# A minibinder against cyclic pyranopterin monophosphate synthase

A lysine projects from a helix of cyclic pyranopterin monophosphate synthase, between a hydrophobic patch and the edge of a β-strand. This surface is the site addressed by a 77-residue minibinder. All structures and binding effects described here are computed estimates, not measurements.

Target: MAKKEPILTHFDHQGNARMVDVSAKGETVRRACARGVISMSARAYEMVRAGSIKKGDVLGVARIAGIMAAKKVDQLIPLCHPLAITGIDILFTLLDDKQAIEIEATVGITGKTGVEMEALTAVSVSALTIYDMCKAVDKEMVISDIYLLKKSGGKSGDFLRGQRKTTPDQFGNSPPER

Starting binder: SDDDSGEETELDRKMREVLSRVLKKNQGLTDEQIEILFPKNGGGRSEMRQVGRDVLKNNPKSLTDEEKKIIREFLAQ

In silico complex, binder last:
């Protein structure tokens, strides 16, 4: 009897790229949360914190950009399905001691596939928008730490990333928490 | 709930109109961009809440008293 070997989900048995087939999956409520950070000079940070940019604040514009990007992921990531997400929330946390802005995006859907890429893309484009609006003041800003924090609702179960990563944890000895 | 696919309410329509006016004036968004943010099919309530909070917090003087009432009523449901 032949046993089917596992392959990466975006490749067929001949190694050609393809979208994942989800037609047999049942619909569930699914959520994903992603995180990222943008760090900057004290001057750029103070301008964002003080809200001195006249066409609305930087974070409000970045929120709009992240929301729009999360709804266009199929146009950016070639093998992602077009998805009708049910909601997206973007949270900015100002980290005074680090002169950085933490970005969290939470995306929801009722559907057959998860929204991890939508959450990651929302964070990424929000960070890029902060960069774009502040670059006249600081061209050395760093976007970092873009990763999935958690997901829920799929048949494969929930995922929760560990709160801190150090070099010893890179051996993968810390399974996702529930 | 925020994610329900129910019919667009009158309050939803009023909220979209307020936010569309403000975003077009202040940010230069197009009608196409507004539709992506706040689809008429009811999928944009969470987005309208977030943007509405931003406008109330950061630029309340751009709003009439009636527009502020619409946003506050929307946020209270």
């Amino acid at each position: 009897m032949a046993k089917k070997e596992p392959i990466l989900t975006h490749f067929d048995h001949q190694g050609n790229a393809r979208m994942v087939d989800v037609s047999a999956k049942g619909e569930t409520v699914r959520r994903a949360c992603a995180r990222g950070v943008i760090s900057m000079s004290a001057r750029a940070y103070e301008m964002v914190r003080a809200g001195s940019i006249k066409k609305g604040d930087v974070l409000g514009v970045a929120r709009i950009a992240g929301i729009m990007a999360a709804k266009k992921v199929d146009q950016l990531i070639p093998l992602c399905h077009p998805l009708a997400i049910t909601g997206i929330d973007i949270l900015f946390t100002l980290l005074d001691d680090k002169q950085a802005i933490e970005i969290e995006a939470t995306v929801g859907i009722t559907g057959k596939t998860g929204v991890e890429m939508e959450a990651l893309t929302a964070v990424s484009v929000s960070a890029l928008t902060i960069y774009d609006m502040c670059k006249a003041v600081d061209k050395e800003m760093v976007i970092s730490d873009i990763y999935l924090l958690k997901k829920s609702g799929g048949k494969s179960g929930d995922f929760l990333r560990g709160q801190r990563k150090t070099t010893p944890d890179q051996f993968g000895n810390s399974p996702p928490e529930r | 709930s925020d994610d329900d696919s129910g019919e667009e309410t009158e309050l939803d329509r009023k909220m979209r109109e307020v936010l569309s006016r403000v975003l077009k004036k202040n940010q230069g968004l197009t009608d196409e961009q507004i539709e992506i943010l706040f689809p008429k099919n009811g999928g944009g309530r969470s987005e309208m809440r977030q943007v509405g909070r931003d406008v109330l917090k950061n630029n309340p003087k751009s709003l009439t008293d009636e527009e502020k009432k619409i946003i506050r009523e929307f946020l209270a449901q």

The lysine is target Lys71. Its helix also presents Val61, Arg63, Ile64, Ile67, Met68 and Lys72, while the strand carries Gly87 to Ile90 and a loop supplies Asp57. Each candidate introduces swaps into the working design, the best binder so far, and is compared with it.

## The strand edge and Lys71

If p.Asn26Val, p.Ile36Met, p.Glu47Trp and p.Gln50Lys are tested together, the candidate should come out far behind the working design. No reliable pose emerges. In the starting binder's third helix, Glu47 forms a salt bridge with target Lys71, and Gln50 hydrogen-bonds to target Asp89 and the backbone of Ile88 and Ile90. Neither tryptophan nor lysine is likely to reproduce these interactions.

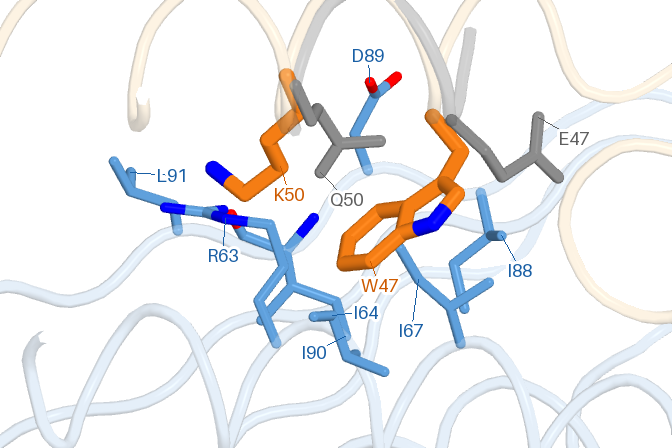
Binder swaps p.Gln50Lys and p.Glu47Trp, overlaid on the earlier pose near target Arg63, Ile67 and Asp89, with old side chains gray, new ones orange and target residues blue. In every panel, a dashed line is a polar contact in that particular model; the text counts only contacts that most of the models share.

The interaction between the target and the variant carrying p.Ile36Val, p.Glu47Ser, p.Gln50His and p.Asn58Asp is predicted to suffer severely. The binder's placement becomes uncertain. Serine cannot replace the salt bridge, and binder Asp58 would bring a negative charge to a position that hydrogen-bonded to target Asp57.

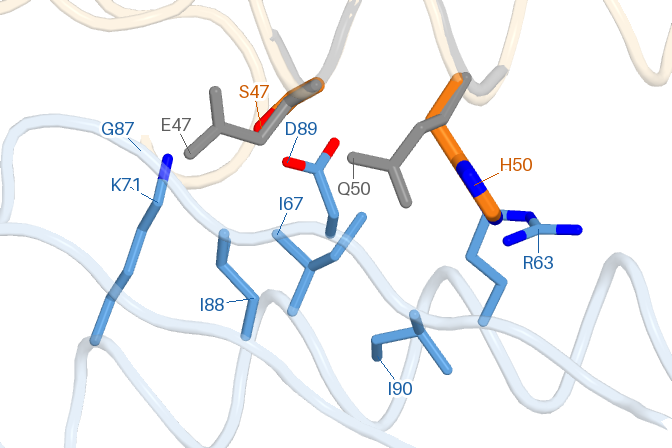
Binder p.Gln50His and p.Glu47Ser, overlaid on the earlier pose near target Lys71, Ile88 and Asp89.

## The hydrophobic patch and its margins

With p.Asn26Asp and p.Leu29Glu, the modelled association deteriorates sharply. The contacts say little about why: binder position 26 has no stable contact before or after, and loop residue 29, which grazed target Ile64, now grazes Met68 as well. A charge beside this nonpolar surface may be costly, or the leucine may support the binder's own fold.

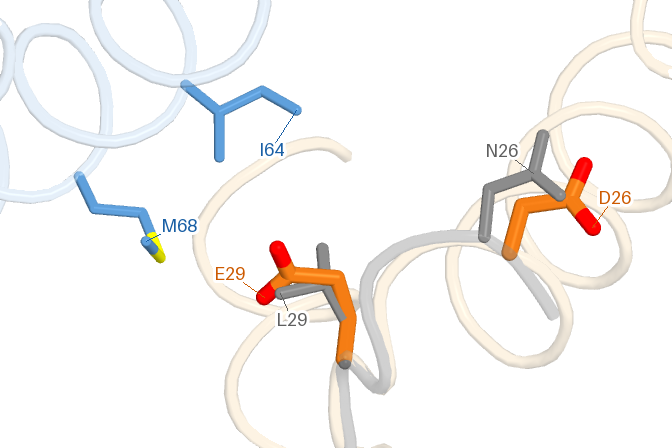
Binder p.Leu29Glu and p.Asn26Asp with target Ile64 and Met68.

When p.Asp3Thr, p.Asn26Glu, p.Leu29Gly and p.Gln50Asp are introduced, predicted binding declines steeply. The model finds no dependable arrangement. Of the replaced binder residues, only Gln50 contacts the target substantially; aspartate is shorter, cannot donate its hydrogen bonds and would face target Asp89.

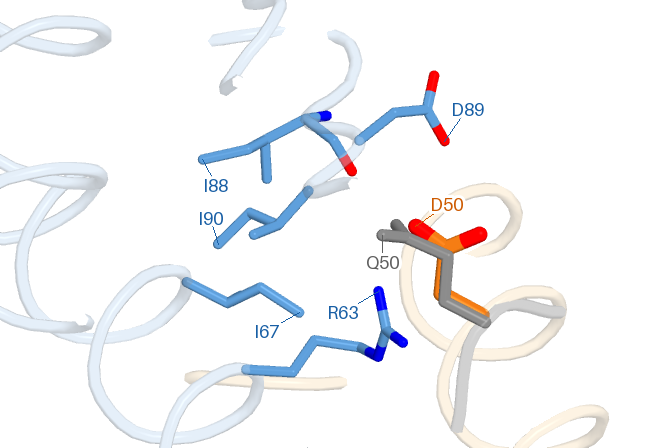
Binder p.Gln50Asp, overlaid on the earlier pose near target Arg63, Ile88, Asp89 and Ile90.

The binder carrying p.Leu23Phe and p.Asp54Phe is expected to underperform the working design greatly. Its pose is unresolved. Binder Leu23, in the first helix, rested against target Ile64, and binder Asp54 paired with target Arg63. The rings remove that salt bridge and may crowd both sites.

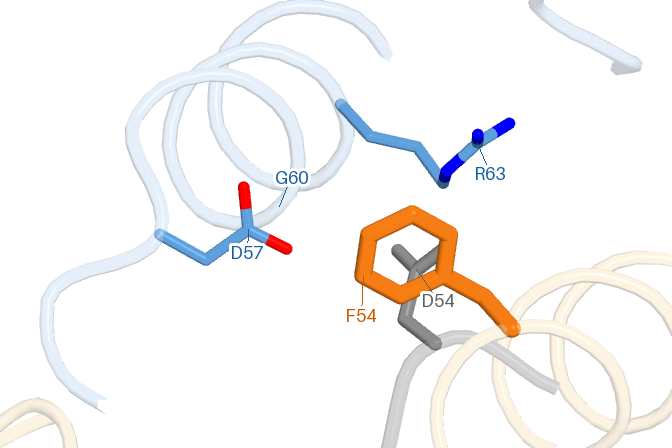
Binder p.Asp54Phe with target Asp57, Gly60 and Arg63.

A candidate combining p.Leu29Ile, p.Ile36Leu, p.Leu37Pro and p.Glu47Pro should fall far behind. No convincing complex forms. Binder Leu37, in the second helix, covered target Ile64, Ile67 and Met68, and its backbone hydrogen-bonded to Lys71. Prolines here and at binder position 47 probably distort both helices while removing their contacts.

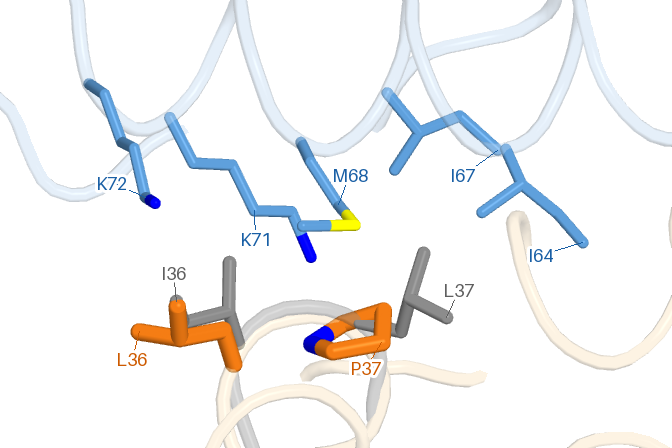
Binder p.Ile36Leu and p.Leu37Pro, overlaid on the earlier pose near target Ile64, Ile67, Met68 and Lys71.

For the variant with p.Ile36Val and p.Asn58Ser, the computed interaction benefits. Binder Val36 retains isoleucine's packing against target Met68, Lys71 and Lys72, and its backbone hydrogen bond to Lys71. Binder Ser58 still touches target Asp57 but loses the hydrogen bond, while binder Asp54 now lies near that same acid. These contacts do not explain the gain. Both swaps enter the working design.

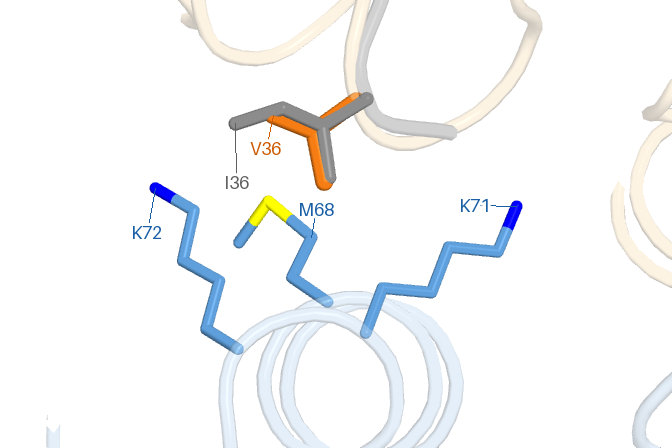
Binder p.Ile36Val with target Met68, Lys71 and Lys72.

## Across the target helix and strand

With p.Glu47Asp and p.Gln50Met, the association seems much weaker in the model. The binder has no well-defined position. Aspartate keeps the charge but may not reach target Lys71, while methionine approximates glutamine's size without the amide that bonds to the strand.

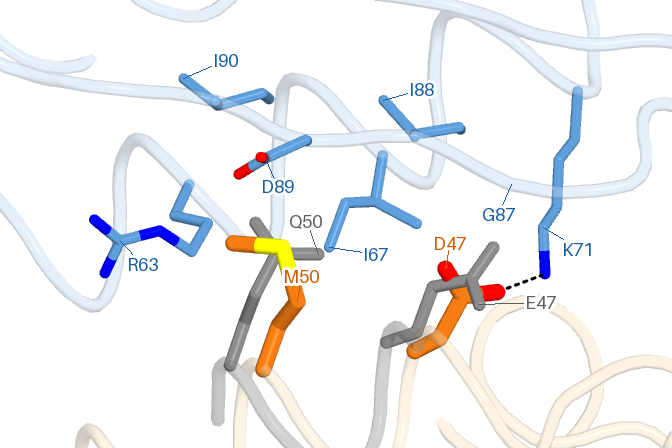
Binder p.Gln50Met and p.Glu47Asp with target Lys71, Ile88, Asp89 and Ile90.

When p.Leu23His and p.Leu37Lys enter the sequence, predicted binding drops heavily. No trustworthy pose remains. Both binder leucines lay against target Ile64, and burying polar or charged groups on this patch would probably cost hydration with little in return.

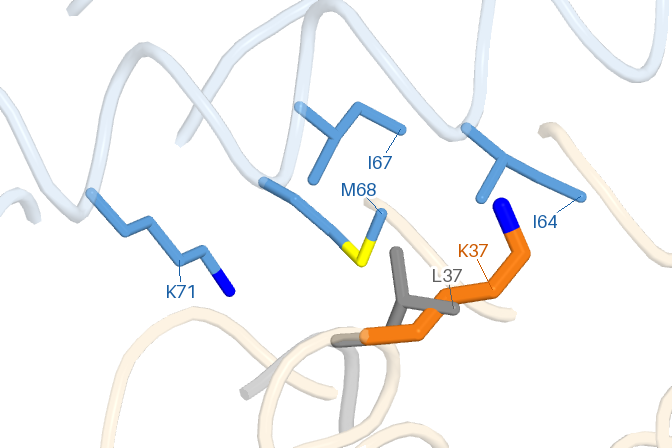
Binder p.Leu37Lys, overlaid on the earlier pose near target Ile64, Ile67, Met68 and Lys71.

Carrying p.Gln33Arg, p.Pro39Leu, p.Gln50Glu and p.Val51Leu, the binder is predicted to fall well short of the working design. Its docking is uncertain. Binder Gln33 lay on target Met68, while binder Pro39 and Val51 made only glancing contacts. Glutamate at position 50 keeps glutamine's shape but loses its hydrogen-bond donor and may repel target Asp89.

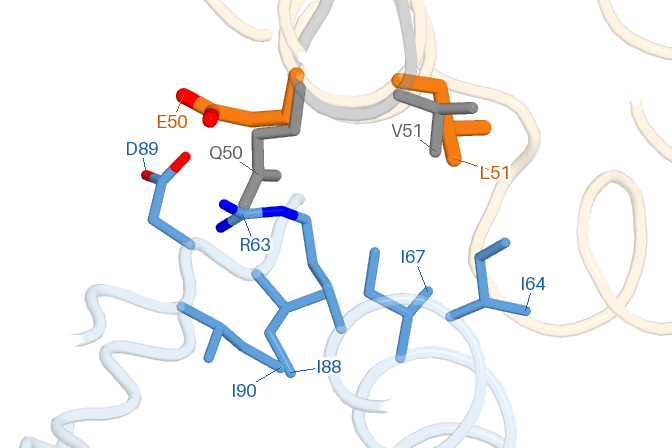
Binder p.Gln50Glu and p.Val51Leu, overlaid on the earlier pose near target Arg63, Ile64 and Asp89.

If p.Gln27Leu, p.Leu37Ile, p.Ser46Tyr and p.Val51Leu are tested, they should leave the candidate far behind. Binder Leu27 and Leu51 turn slight contacts into packing on target Val61 and Ile64, respectively. Binder Tyr46 lies along the strand but gives up serine's hydrogen bond to target Asp89. Binder Ile37 keeps target Met68 but loses Ile64 and Ile67, and binder Val36 loses its backbone bond to target Lys71. These losses at the center may outweigh the added packing.

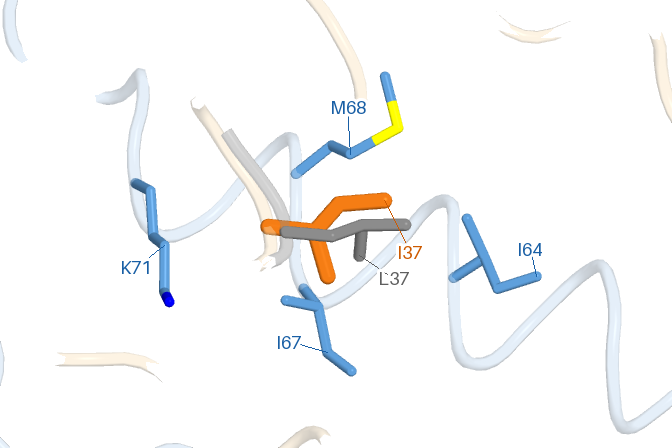
Binder p.Leu37Ile with target Ile64, Ile67, Met68 and Lys71.

The interaction of the target with the p.Leu29Met and p.Glu47Gln variant is expected to suffer greatly. The model cannot place the binder with confidence. Glutamine preserves the length of binder Glu47 but not its charge, which suggests that the salt bridge to target Lys71 matters, although the loop swap may also contribute.

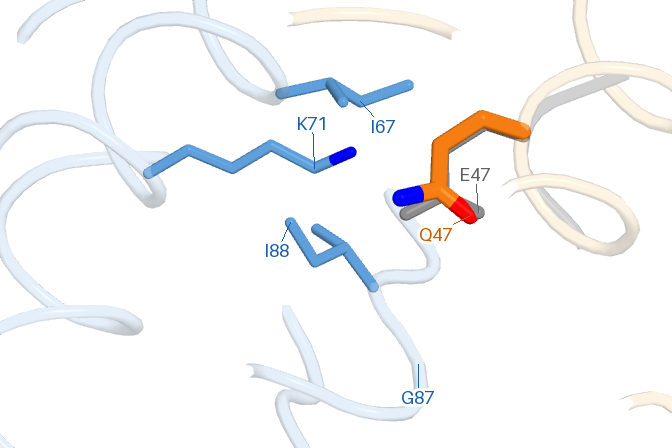
Binder p.Glu47Gln with target Ile67, Lys71, Gly87 and Ile88.

## Around Asp89 and Met68

With p.Gln27Leu, p.Gln33Lys, p.Gly44Ser and p.Ser46Arg, the modelled association improves. Binder Arg46 replaces serine's hydrogen bond to target Asp89 with a salt bridge and lies against Gly87. Binder Leu27 packs against target Val61, binder Lys33 keeps the contact with target Met68, and binder Ser44 brushes target Lys71. Binder Glu47 also gains a hydrogen bond to the target Ile88 backbone, while binder Val36 and Ser58 lose touch with target Lys71 and Asp57, respectively. The new charge pair is a plausible contributor, but no swap is isolated. All four are carried forward.

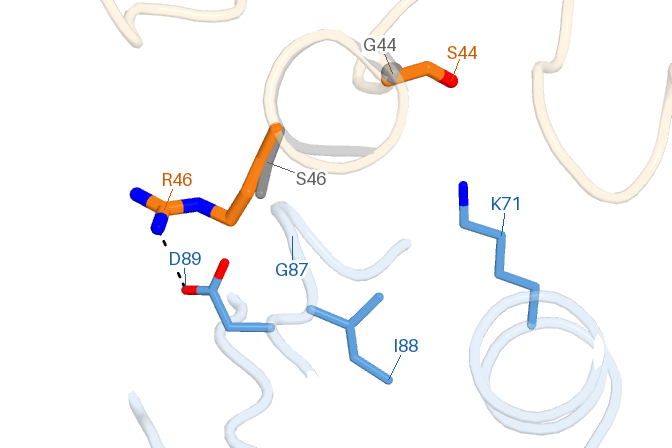
Binder p.Ser46Arg and p.Gly44Ser with target Lys71, Gly87, Ile88 and Asp89.

When p.Leu27Trp, p.Arg46His, p.Glu47Trp and p.Asp54Gln are introduced, computed binding declines sharply. No credible pose is found. The swaps remove the charges that paired with target Asp89, Lys71 and Arg63, and add bulk beside Val61.

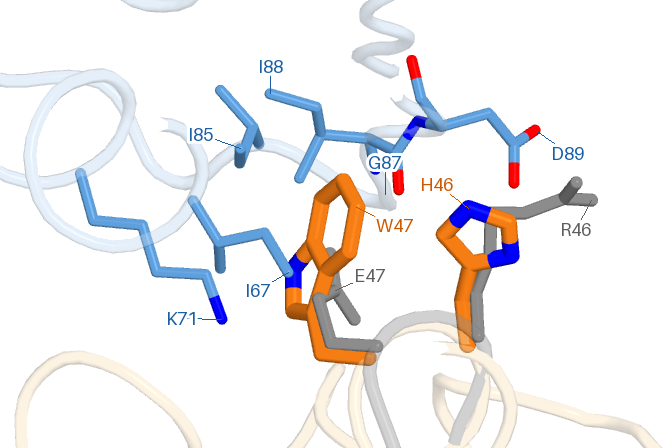
Binder p.Glu47Trp and p.Arg46His, overlaid on the earlier pose near target Lys71, Ile88 and Asp89.

The binder bearing p.Arg46Thr and p.Glu47Phe is predicted to underperform by a wide margin. Its orientation is undetermined. Phenylalanine might cover target Ile67 as glutamate did, but neither new residue can form the salt bridges to target Lys71 and Asp89.

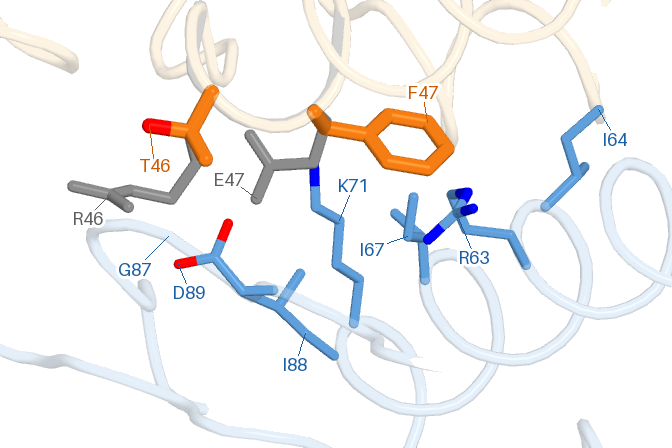
Binder p.Glu47Phe and p.Arg46Thr, overlaid on the earlier pose near target Ile67, Lys71 and Asp89.

A candidate with p.Lys33Gln, p.Val36Leu, p.Gln50Asp and p.Asp54Leu should trail far behind. The complex is poorly defined. Leucine at binder position 54 would remove a like-charge encounter with target Asp57, but also the bridge to Arg63, and binder Asp50 again lacks the amide that engages the strand.

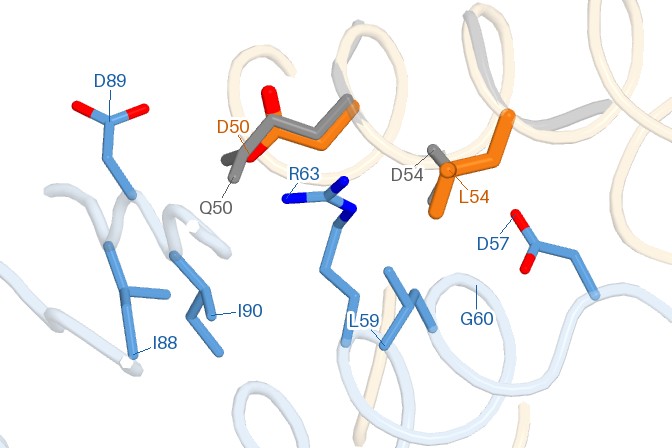
Binder p.Gln50Asp and p.Asp54Leu, overlaid on the earlier pose near target Asp57, Arg63 and Asp89.

For the variant with p.Gly6Asp, p.Arg16Phe, p.Ser44Arg and p.Arg46Lys, the predicted interaction is essentially unaffected. Binder positions 6, 16 and 44 make no lasting target contact in this candidate. Binder Lys46 preserves the bridge to target Asp89, suggesting that either positive side chain can serve. Binder Pro39 and Gly43 gain contacts with target Lys71, while binder Leu23 leaves target Ile64 and binder Gln50 loses its hydrogen bond to target Asp89. The working design is retained.

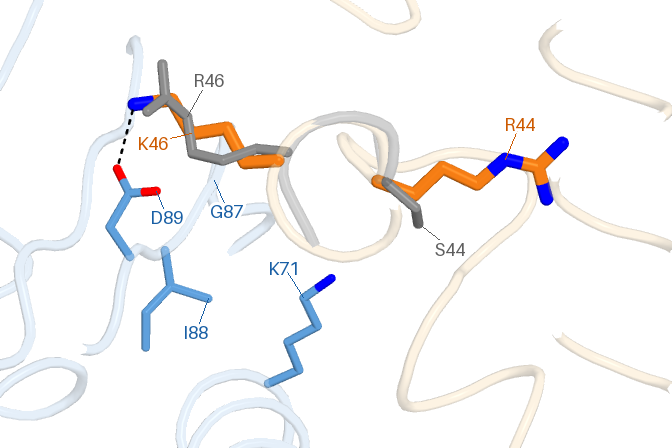
Binder p.Arg46Lys and p.Ser44Arg with target Lys71, Gly87 and Asp89.

With p.Lys33Arg and p.Val51Ala, the computed association deteriorates badly. No secure pose is obtained. Binder Lys33 lay on target Met68, and binder Val51 only skimmed target Ile64 and Ile67, so the contacts hardly account for so large a loss. Arginine may fit poorly, or valine may be the right size to support neighboring packing.

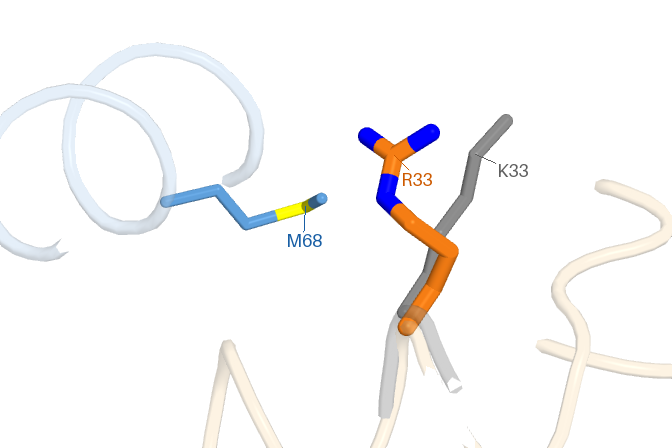
Binder p.Lys33Arg, overlaid on the earlier pose near target Met68.

## The assembled interface

The best design carries p.Gln27Leu, p.Gln33Lys, p.Ile36Val, p.Gly44Ser, p.Ser46Arg and p.Asn58Ser. It is predicted to bind better than the starting binder, with a confidently modelled interface.

Final binder: SDDDSGEETELDRKMREVLSRVLKKNLGLTDEKIEVLFPKNGGSRREMRQVGRDVLKSNPKSLTDEEKKIIREFLAQ

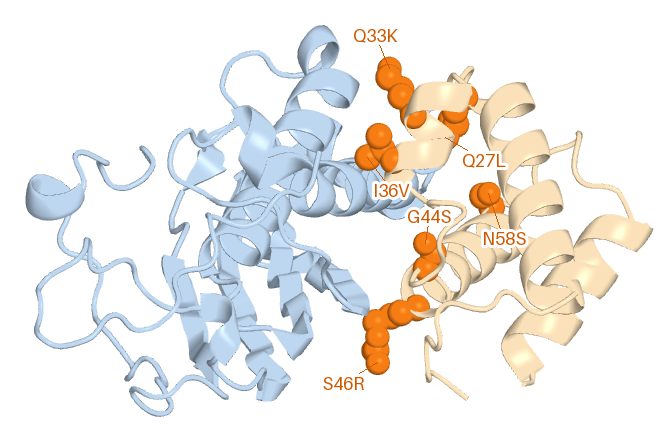
The final complex, with the target pale blue, the binder pale orange and side chains that differ from the start shown as orange spheres.

Because every candidate combines swaps, preferences at single positions remain inferences. On the target's hydrophobic patch, the predictions favor moderately sized aliphatic side chains: binder Leu37 across target Ile64, Ile67 and Met68, Leu23 on Ile64, Leu27 on Val61, and Val36 beside Met68 and Lys72. Binder Lys33 also rests on Met68.

From the binder's third helix, they favor matched polar groups: arginine or lysine at position 46 for target Asp89, glutamate at 47 for Lys71, glutamine at 50 for the strand backbone, and aspartate at 54 for Arg63.

The predictions argue against neutralizing or shortening Glu47, replacing the Gln50 amide, substituting aromatic rings for the salt bridges, and placing proline in the contact helices or charges on the hydrophobic patch. They also counsel care with binder Leu29 and Val51, whose contacts are slight but whose replacement always accompanies a large predicted loss.